# Side-chain replacements in a nanobody against a DUF1659 protein

The site on the DUF1659 domain-containing protein of *Anaerovibrio lipolyticus* poses a mixed chemical problem. Acidic side chains lie among nonpolar ones across helix, strand and loop, so a binder has to cover hydrocarbon surface without leaving charged groups deprived of both water and a partner.

Target sequence: MVNRTVVSSALKFGFETEEEKNGQPVIETKTISNMNGLASDEDFQAVAGEIAPLYNKIPDIVYRVDTVALEAA

Starting nanobody (VHH): QVQLVESGGGVVQAGGSLRLSCAASGSTDNITRMAWYRQAPGNVRRLVAAILPAVGMTNYEDSVRGRFTISRDNAENTVSLQMNSLKPEDTAIYYCNVKAPEEGSPDLDRSWGQGTQVTVSS

Predicted complex (target, then binder):
Amino acid sequence: MVNRTVVSSALKFGFETEEEKNGQPVIETKTISNMNGLASDEDFQAVAGEIAPLYNKIPDIVYRVDTVALEAA
Amino acid sequence: QVQLVESGGGVVQAGGSLRLSCAASGSTDNITRMAWYRQAPGNVRRLVAAILPAVGMTNYEDSVRGRFTISRDNAENTVSLQMNSLKPEDTAIYYCNVKAPEEGSPDLDRSWGQGTQVTVSS
Repeated sequence: MVNRTVVSSALKFGFETEEEKNGQPVIETKTISNMNGLASDEDFQAVAGEIAPLYNKIPDIVYRVDTVALEAA
Repeated sequence: QVQLVESGGGVVQAGGSLRLSCAASGSTDNITRMAWYRQAPGNVRRLVAAILPAVGMTNYEDSVRGRFTISRDNAENTVSLQMNSLKPEDTAIYYCNVKAPEEGSPDLDRSWGQGTQVTVSS
């Protein structure tokens, strides 16, 4: 059995640009590091709602990114 | 894939109102952005309004701010555009657009409706 421990969490905003690569718009990202990895997805969404208006354009997507350590049981 | 069906277009006199509706079906669980675009004759398609459901954020083209309202009905996967105080310059084909993550890819899939005509007579 393998245990999982969240060792870091981040909130990431994706913005499509006018550049294309392989026929797809290039996505730029802005990252908010050091989020609480134990917080719910709903809490992450609430924080994203407070931060997103500070950017000059509307994001196309919001991600939660967790870094997880795998450990022996 | 997401399928989009627009409705609510028509002919209205200046100063009048219309409500456009766009129903999304198919793989709708992961839609990240919903928007209305419009294309007037001889012009490029331009963003009118967008909503980012995950954060409750909306954005509007300057010429429609205060007159148009974008909203989303979570239960029916429907995005609407309430258009008030319509002007002849609002005459265009209005298109619904959604974006969603493509599985296994960093890219976003984009889906478009077929468009609904709005004509504002003076």

All structures, and all gains or losses in binding, are computed rather than measured. Numbering runs sequentially along each chain and follows no antibody scheme. Each candidate is built from and compared with the parent, the best design so far, and every replacement is in the binder.

## T32I, R33N, D107N and L108W

Taken together, T32I, R33N, D107N and L108W appear to disfavor predicted binding. In the parent's CDR1, T32 hydrogen-bonds to the backbone of target D60, while R33 forms a salt bridge with its side chain. In CDR3, D107 lies against target Q24, and L108 against target E16, I27 and I61. The candidate cannot be placed reliably, plausibly because it lacks both the hydroxyl and the charge that engage D60.

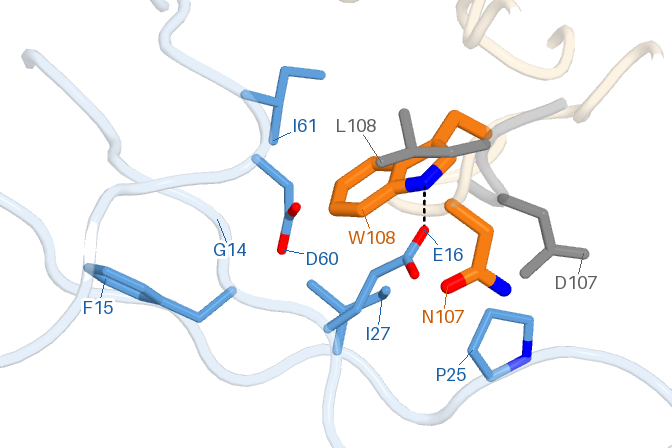
L108W and D107N near target E16, P25, I27 and I61, with old side chains gray, new ones orange and target residues blue. Here and below, any dashes link polar atoms that lie close in one sampled model; the text follows the consensus of the predictions, so the two can differ.

## A54V, P106R, D107Q and R110H

Introducing A54V, P106R, D107Q and R110H greatly increases predicted affinity, and this candidate becomes the parent. In CDR2, A54 only grazes target Q45, whereas V54 makes a backbone hydrogen bond to it and reaches target V62. Binder A50 also gains contact with target I58.

In CDR3, R110 has a salt bridge with target E16 and touches target P25, while H110 hydrogen-bonds to E16 and rests against it. Q107 keeps the contact with target Q24, and residue 106 stays peripheral. Added nonpolar packing may contribute, but no replacement can be credited individually.

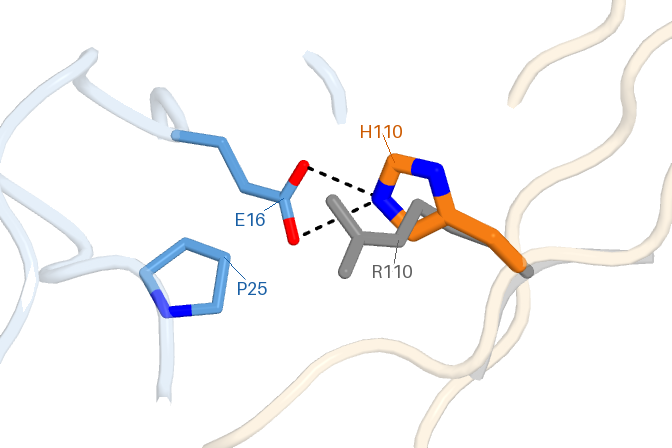
R110H beside target E16 and P25.

## V55G, P101V and L108K

For V55G, P101V and L108K, the computed verdict is a large loss. The parent's V55 covers target helix residues A48 and G49, while P101 and L108 both meet target I61. No dependable complex emerges. Glycine removes the side chain facing the helix, and lysine brings charge toward the target's isoleucines; either could be costly.

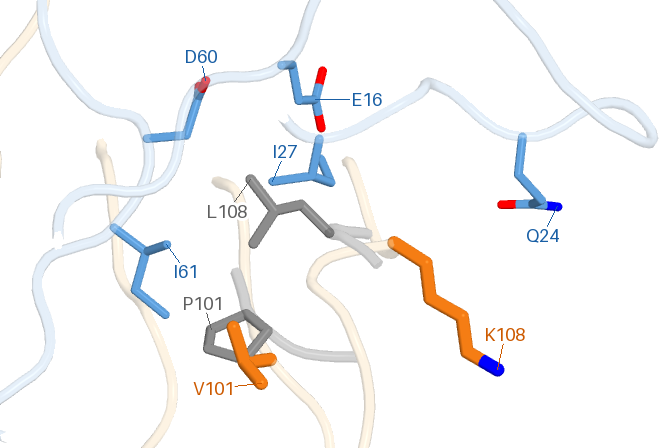
L108K and P101V with target E16, Q24, I27, D60 and I61.

## R33S, A50L and T58L

The R33S, A50L and T58L changes seem to hurt modelled binding badly. Serine loses the salt bridge to target D60 and hardly reaches that residue. L50, although larger than alanine, only brushes target I58 and D60, and residue 58 of the binder loses its marginal contact. Binder Q107 gains hydrogen bonds to the backbone of target K21, Q24 and P25, but these apparently cannot offset the losses around D60.

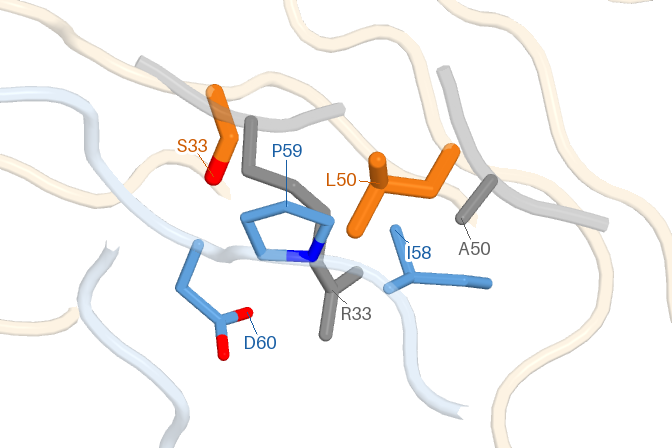
R33S and A50L beside target I58, P59 and D60.

## L52D, E102P and L108N

As a set, L52D, E102P and L108N appear to disfavor predicted binding strongly. The parent's L52, in CDR2, sits against target I58 and P59, while E102, in CDR3, has no lasting contact. The candidate's position is uncertain. Both leucines give way to shorter polar residues, and a carboxylate probably suits the nonpolar stretch of target loop poorly.

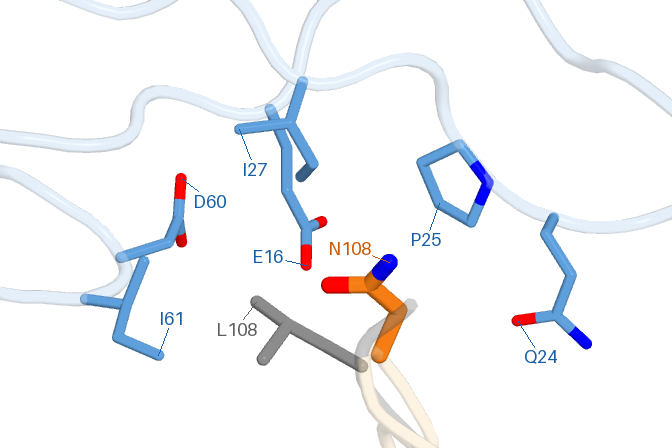
L108N with target E16, I27, D60 and I61.

## R33L, A50L and L108M

Introducing R33L, A50L and L108M sharply decreases expected affinity, leaving no trustworthy binding geometry. Methionine keeps position 108 nonpolar, but leucine cannot reproduce the charge pairing of R33 with target D60. Once again that loss accompanies a bulkier residue 50 beside target I58, so the two effects cannot be separated.

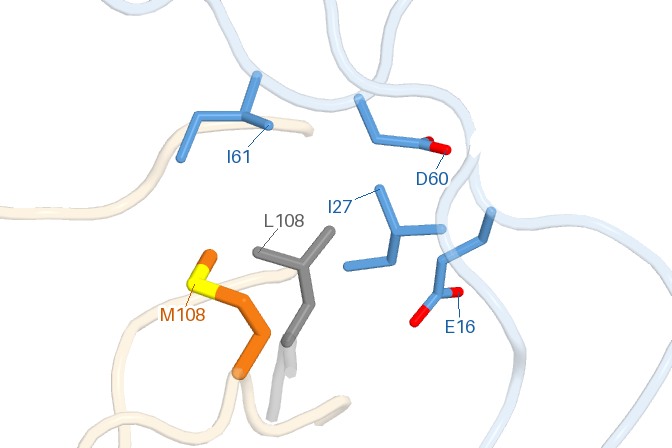
L108M laid onto the parent's pose, with target E16, I27, D60 and I61.

## T32K, V54H and Q107S

The prediction for T32K, V54H and Q107S is a large loss. The new contacts are unresolved, but the old ones suggest reasons. Lysine replaces the short hydroxyl-bearing residue at the backbone of target D60, histidine puts a polar ring where valine meets target V62, and serine may fall short of target Q24.

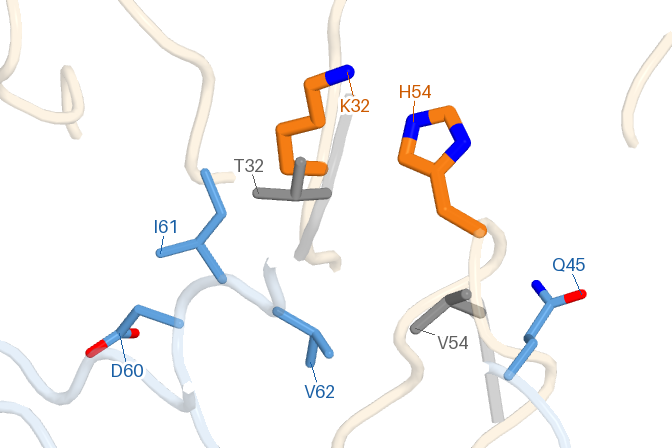
V54H and T32K with target Q45, D60, I61 and V62.

## A50P, K99R, R106Y and L108I

The A50P, K99R, R106Y and L108I changes seem to hurt computed binding severely. The parent's K99, in CDR3, forms salt bridges with both E16 and D60 of the target. Arginine preserves that charge and isoleucine keeps position 108 nonpolar, yet no convincing complex results. Side-chain shape may matter at these positions, or proline may distort the binder's backbone beside target I58.

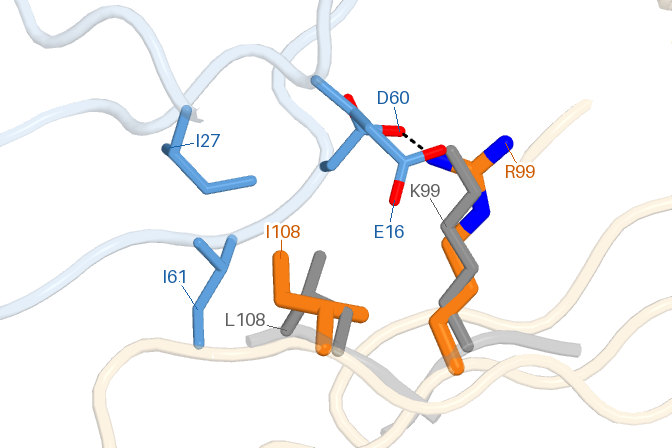
L108I and K99R with target E16, I27, D60 and I61.

## R33W, N59S and L108Q

In combination, R33W, N59S and L108Q appear highly unfavorable for predicted binding, and the binder's placement becomes unclear. Tryptophan offers target D60 no countercharge, serine shortens a CDR2 side chain that rests on target I58, and glutamine presents an amide where leucine meets target I27 and I61. Any of these could contribute.

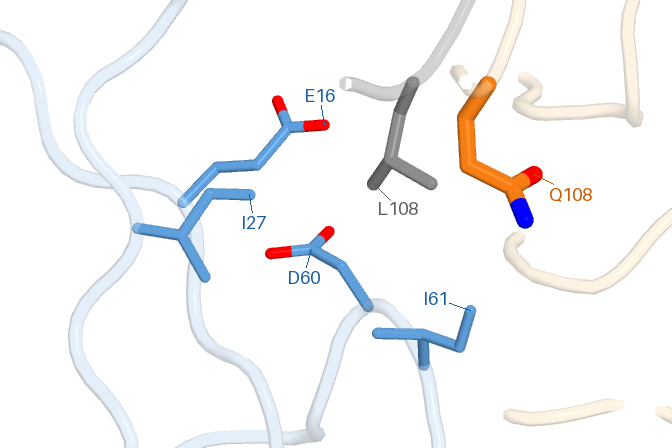
L108Q with target E16, I27, D60 and I61.

## V55T, M57T and P101A

Introducing V55T, M57T and P101A increases predicted affinity, and all three are carried forward. T55 keeps valine's contacts with target A48 and G49. T57, also in CDR2, stays on target A52 and P53 but gives up methionine's reach to target I58 and P59. A101 only skims target I61, while binder V54 now also lies against target Q45.

Compact threonines may suit the helix by covering it while leaving a hydroxyl available to water. The replaced residues lose contact overall, however, so the contacts do not fully explain the gain.

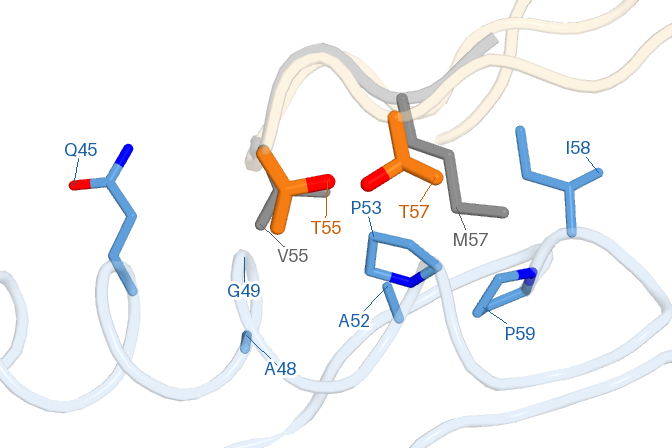
M57T and V55T with target A48, G49, A52, P53, I58 and P59.

## L52T, T57V and A101L

For L52T, T57V and A101L, the modelled verdict is a loss. T52 retains target I58 and adds a hydrogen bond to the backbone of target P59, but loses leucine's packing against target P59 and V62. V57 keeps the same helix contacts, and L101 restores packing on target I61. The lost nonpolar coverage at position 52 may outweigh these additions.

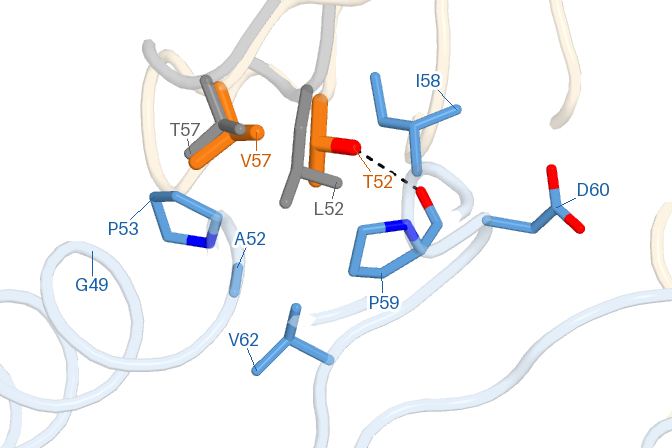
L52T and T57V with target A52, P53, I58, P59 and V62.

## E103P, S105T and D109E

The E103P, S105T and D109E changes seem to do essentially nothing to predicted binding, and the parent is kept. None of these CDR3 positions holds a persistent target contact before or after replacement, which is consistent with their tolerance.

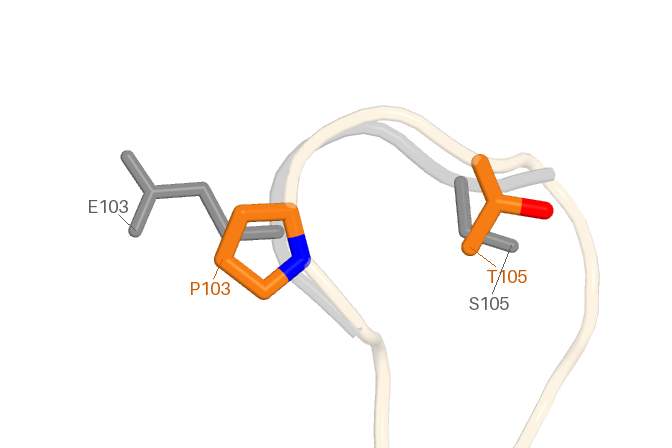
E103P and S105T, with no target residue near enough to be drawn.

## T32F, K99G and Q107Y

Taken together, T32F, K99G and Q107Y appear to weaken computed binding greatly. Glycine deletes the charge that bridges target E16 and D60, phenylalanine has no hydroxyl for the D60 backbone, and tyrosine adds bulk beside target Q24. With no reliable structure for the candidate, the loss of these polar contacts is only a plausible cause.

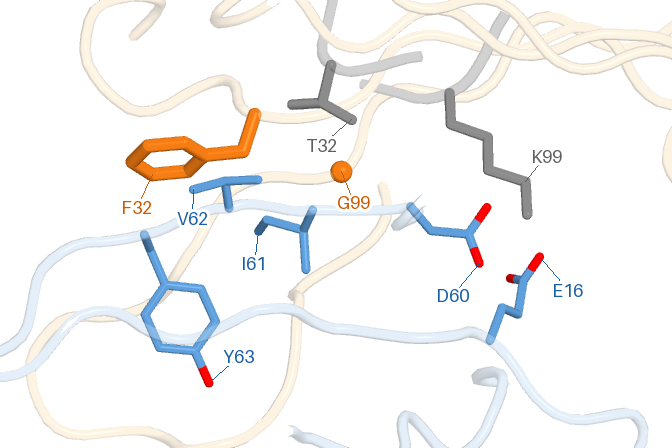
T32F and K99G with target E16, D60, I61, V62 and Y63.

## P53V, E103P and S105T

Introducing P53V, E103P and S105T increases expected affinity, making this candidate the parent. None of the three positions steadily contacts the target in either design, and binder L108 loses a contact with target D60, so the contacts do not explain the gain.

E103P and S105T are neutral when combined with D109E, which points toward P53V without isolating it. Removing this binder proline might let CDR2 settle more favorably between L52 and V54.

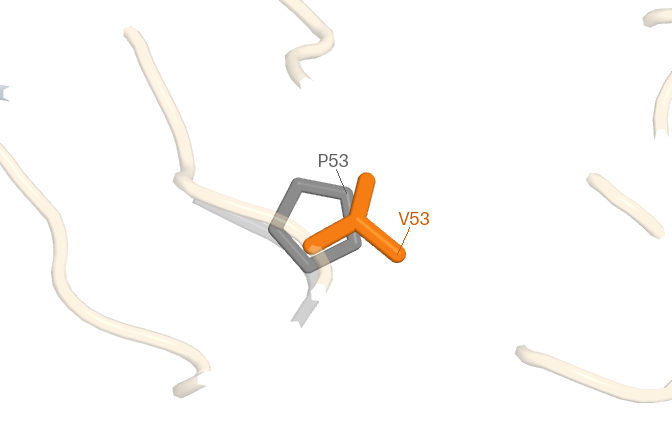
Binder P53V, with no target residue near enough to be drawn.

## R33F, L52F and L108G

The computed verdict on R33F, L52F and L108G is a large loss, with no well-defined complex. The candidate lacks the arginine that pairs with target D60 and the leucine that covers target I27 and I61. Phenylalanine may also be too bulky where L52 fits against target I58, P59 and V62.

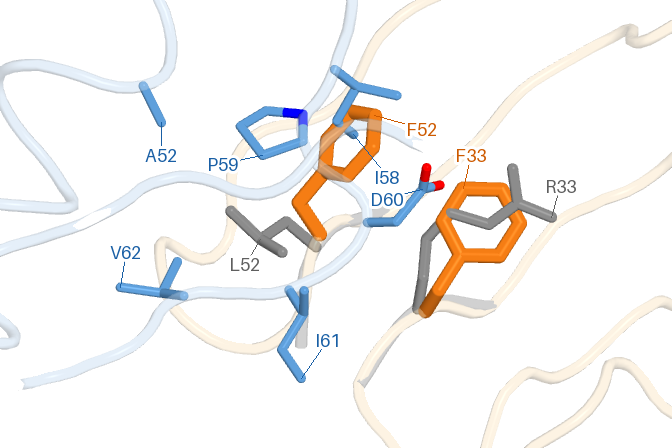
L52F and R33F laid onto the parent's pose, with target I58, P59, D60 and V62.

## R33N, L52V, T58Y and L108H

The R33N, L52V, T58Y and L108H changes seem to damage predicted binding heavily, and the new contacts cannot be assigned. Binder T58 is peripheral in the parent. Likelier causes are the missing charge opposite target D60, a shorter residue 52 over target I58, P59 and V62, and a polar ring beside target I27 and I61.

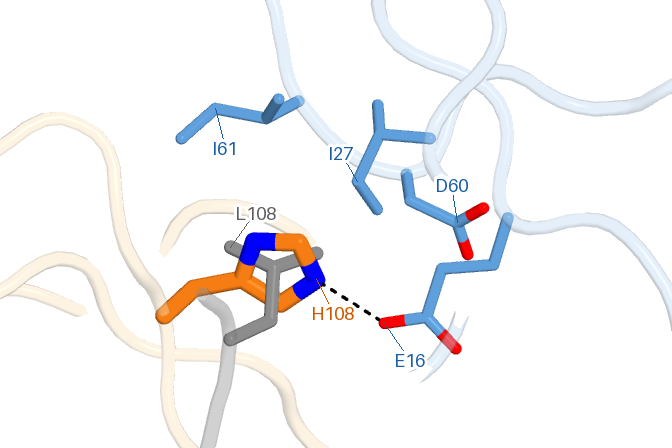
L108H with target E16, I27, D60 and I61.

## L52V, V54D and N59S

As a group, L52V, V54D and N59S appear to disfavor modelled binding strongly. The parent's L52 and N59 both meet target I58, and both are shortened, while aspartate brings charge to where V54 touches target V62. The candidate finds no credible orientation despite retaining R33, K99 and L108, which suggests that CDR2 packing matters in its own right.

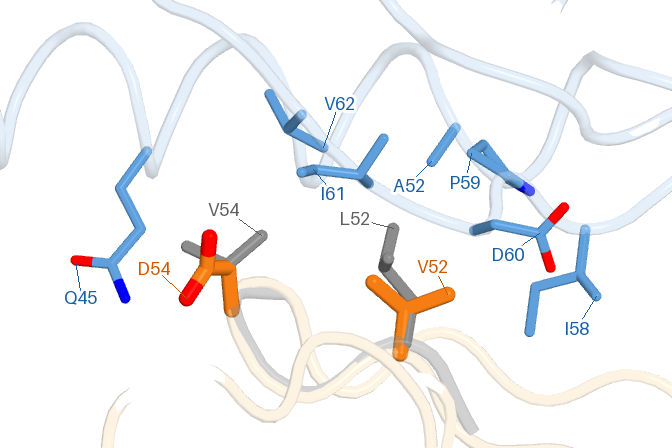
L52V and V54D laid onto the parent's pose, with target Q45, I58, P59 and V62.

## The resulting design

The best design overall carries P53V, A54V, V55T, M57T, P101A, E103P, S105T, P106R, D107Q and R110H. It is predicted to bind far better than the starting nanobody, and its interface is modelled with confidence.

Final sequence: QVQLVESGGGVVQAGGSLRLSCAASGSTDNITRMAWYRQAPGNVRRLVAAILVVTGTTNYEDSVRGRFTISRDNAENTVSLQMNSLKPEDTAIYYCNVKAAEPGTRQLDHSWGQGTQVTVSS

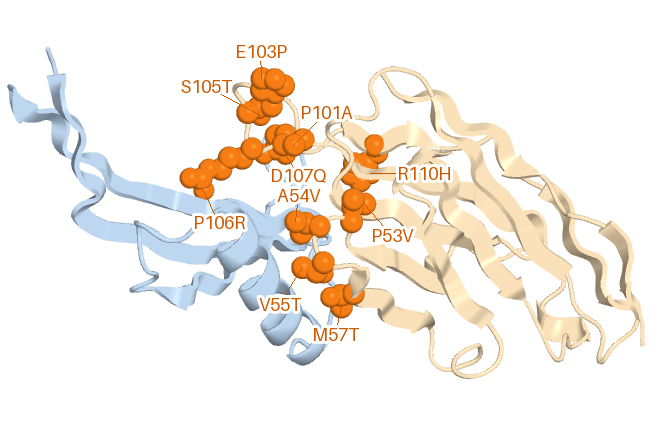
The whole final complex, with the target pale blue, the binder pale orange and side chains that differ from the start as orange spheres.

Because every candidate combines replacements, preferences at single positions are inferences. Around the target's acidic residues, the predictions favor a binder with positive charges and hydrogen-bonding groups: R33 paired with target D60, K99 bridging target D60 and E16, T32 at the D60 backbone, and H110 at E16.

Over the nonpolar surface, they favor aliphatic side chains of matching size. Binder L52 and V54 together cover target I58, P59 and V62, with a small A50 and with N59 also meeting I58, while binder L108 covers target I27 and I61. Compact threonines at binder positions 55 and 57 suit the target helix, and CDR3 positions 103, 105 and 109 appear tolerant of change.

The predictions argue against removing the charges at 33 or 99, adding bulk at 32 or 50, placing acids at 52 or 54, and replacing either L52 or L108. Extra hydrogen bonds do not appear to compensate for losing a central salt bridge or well-fitted nonpolar packing.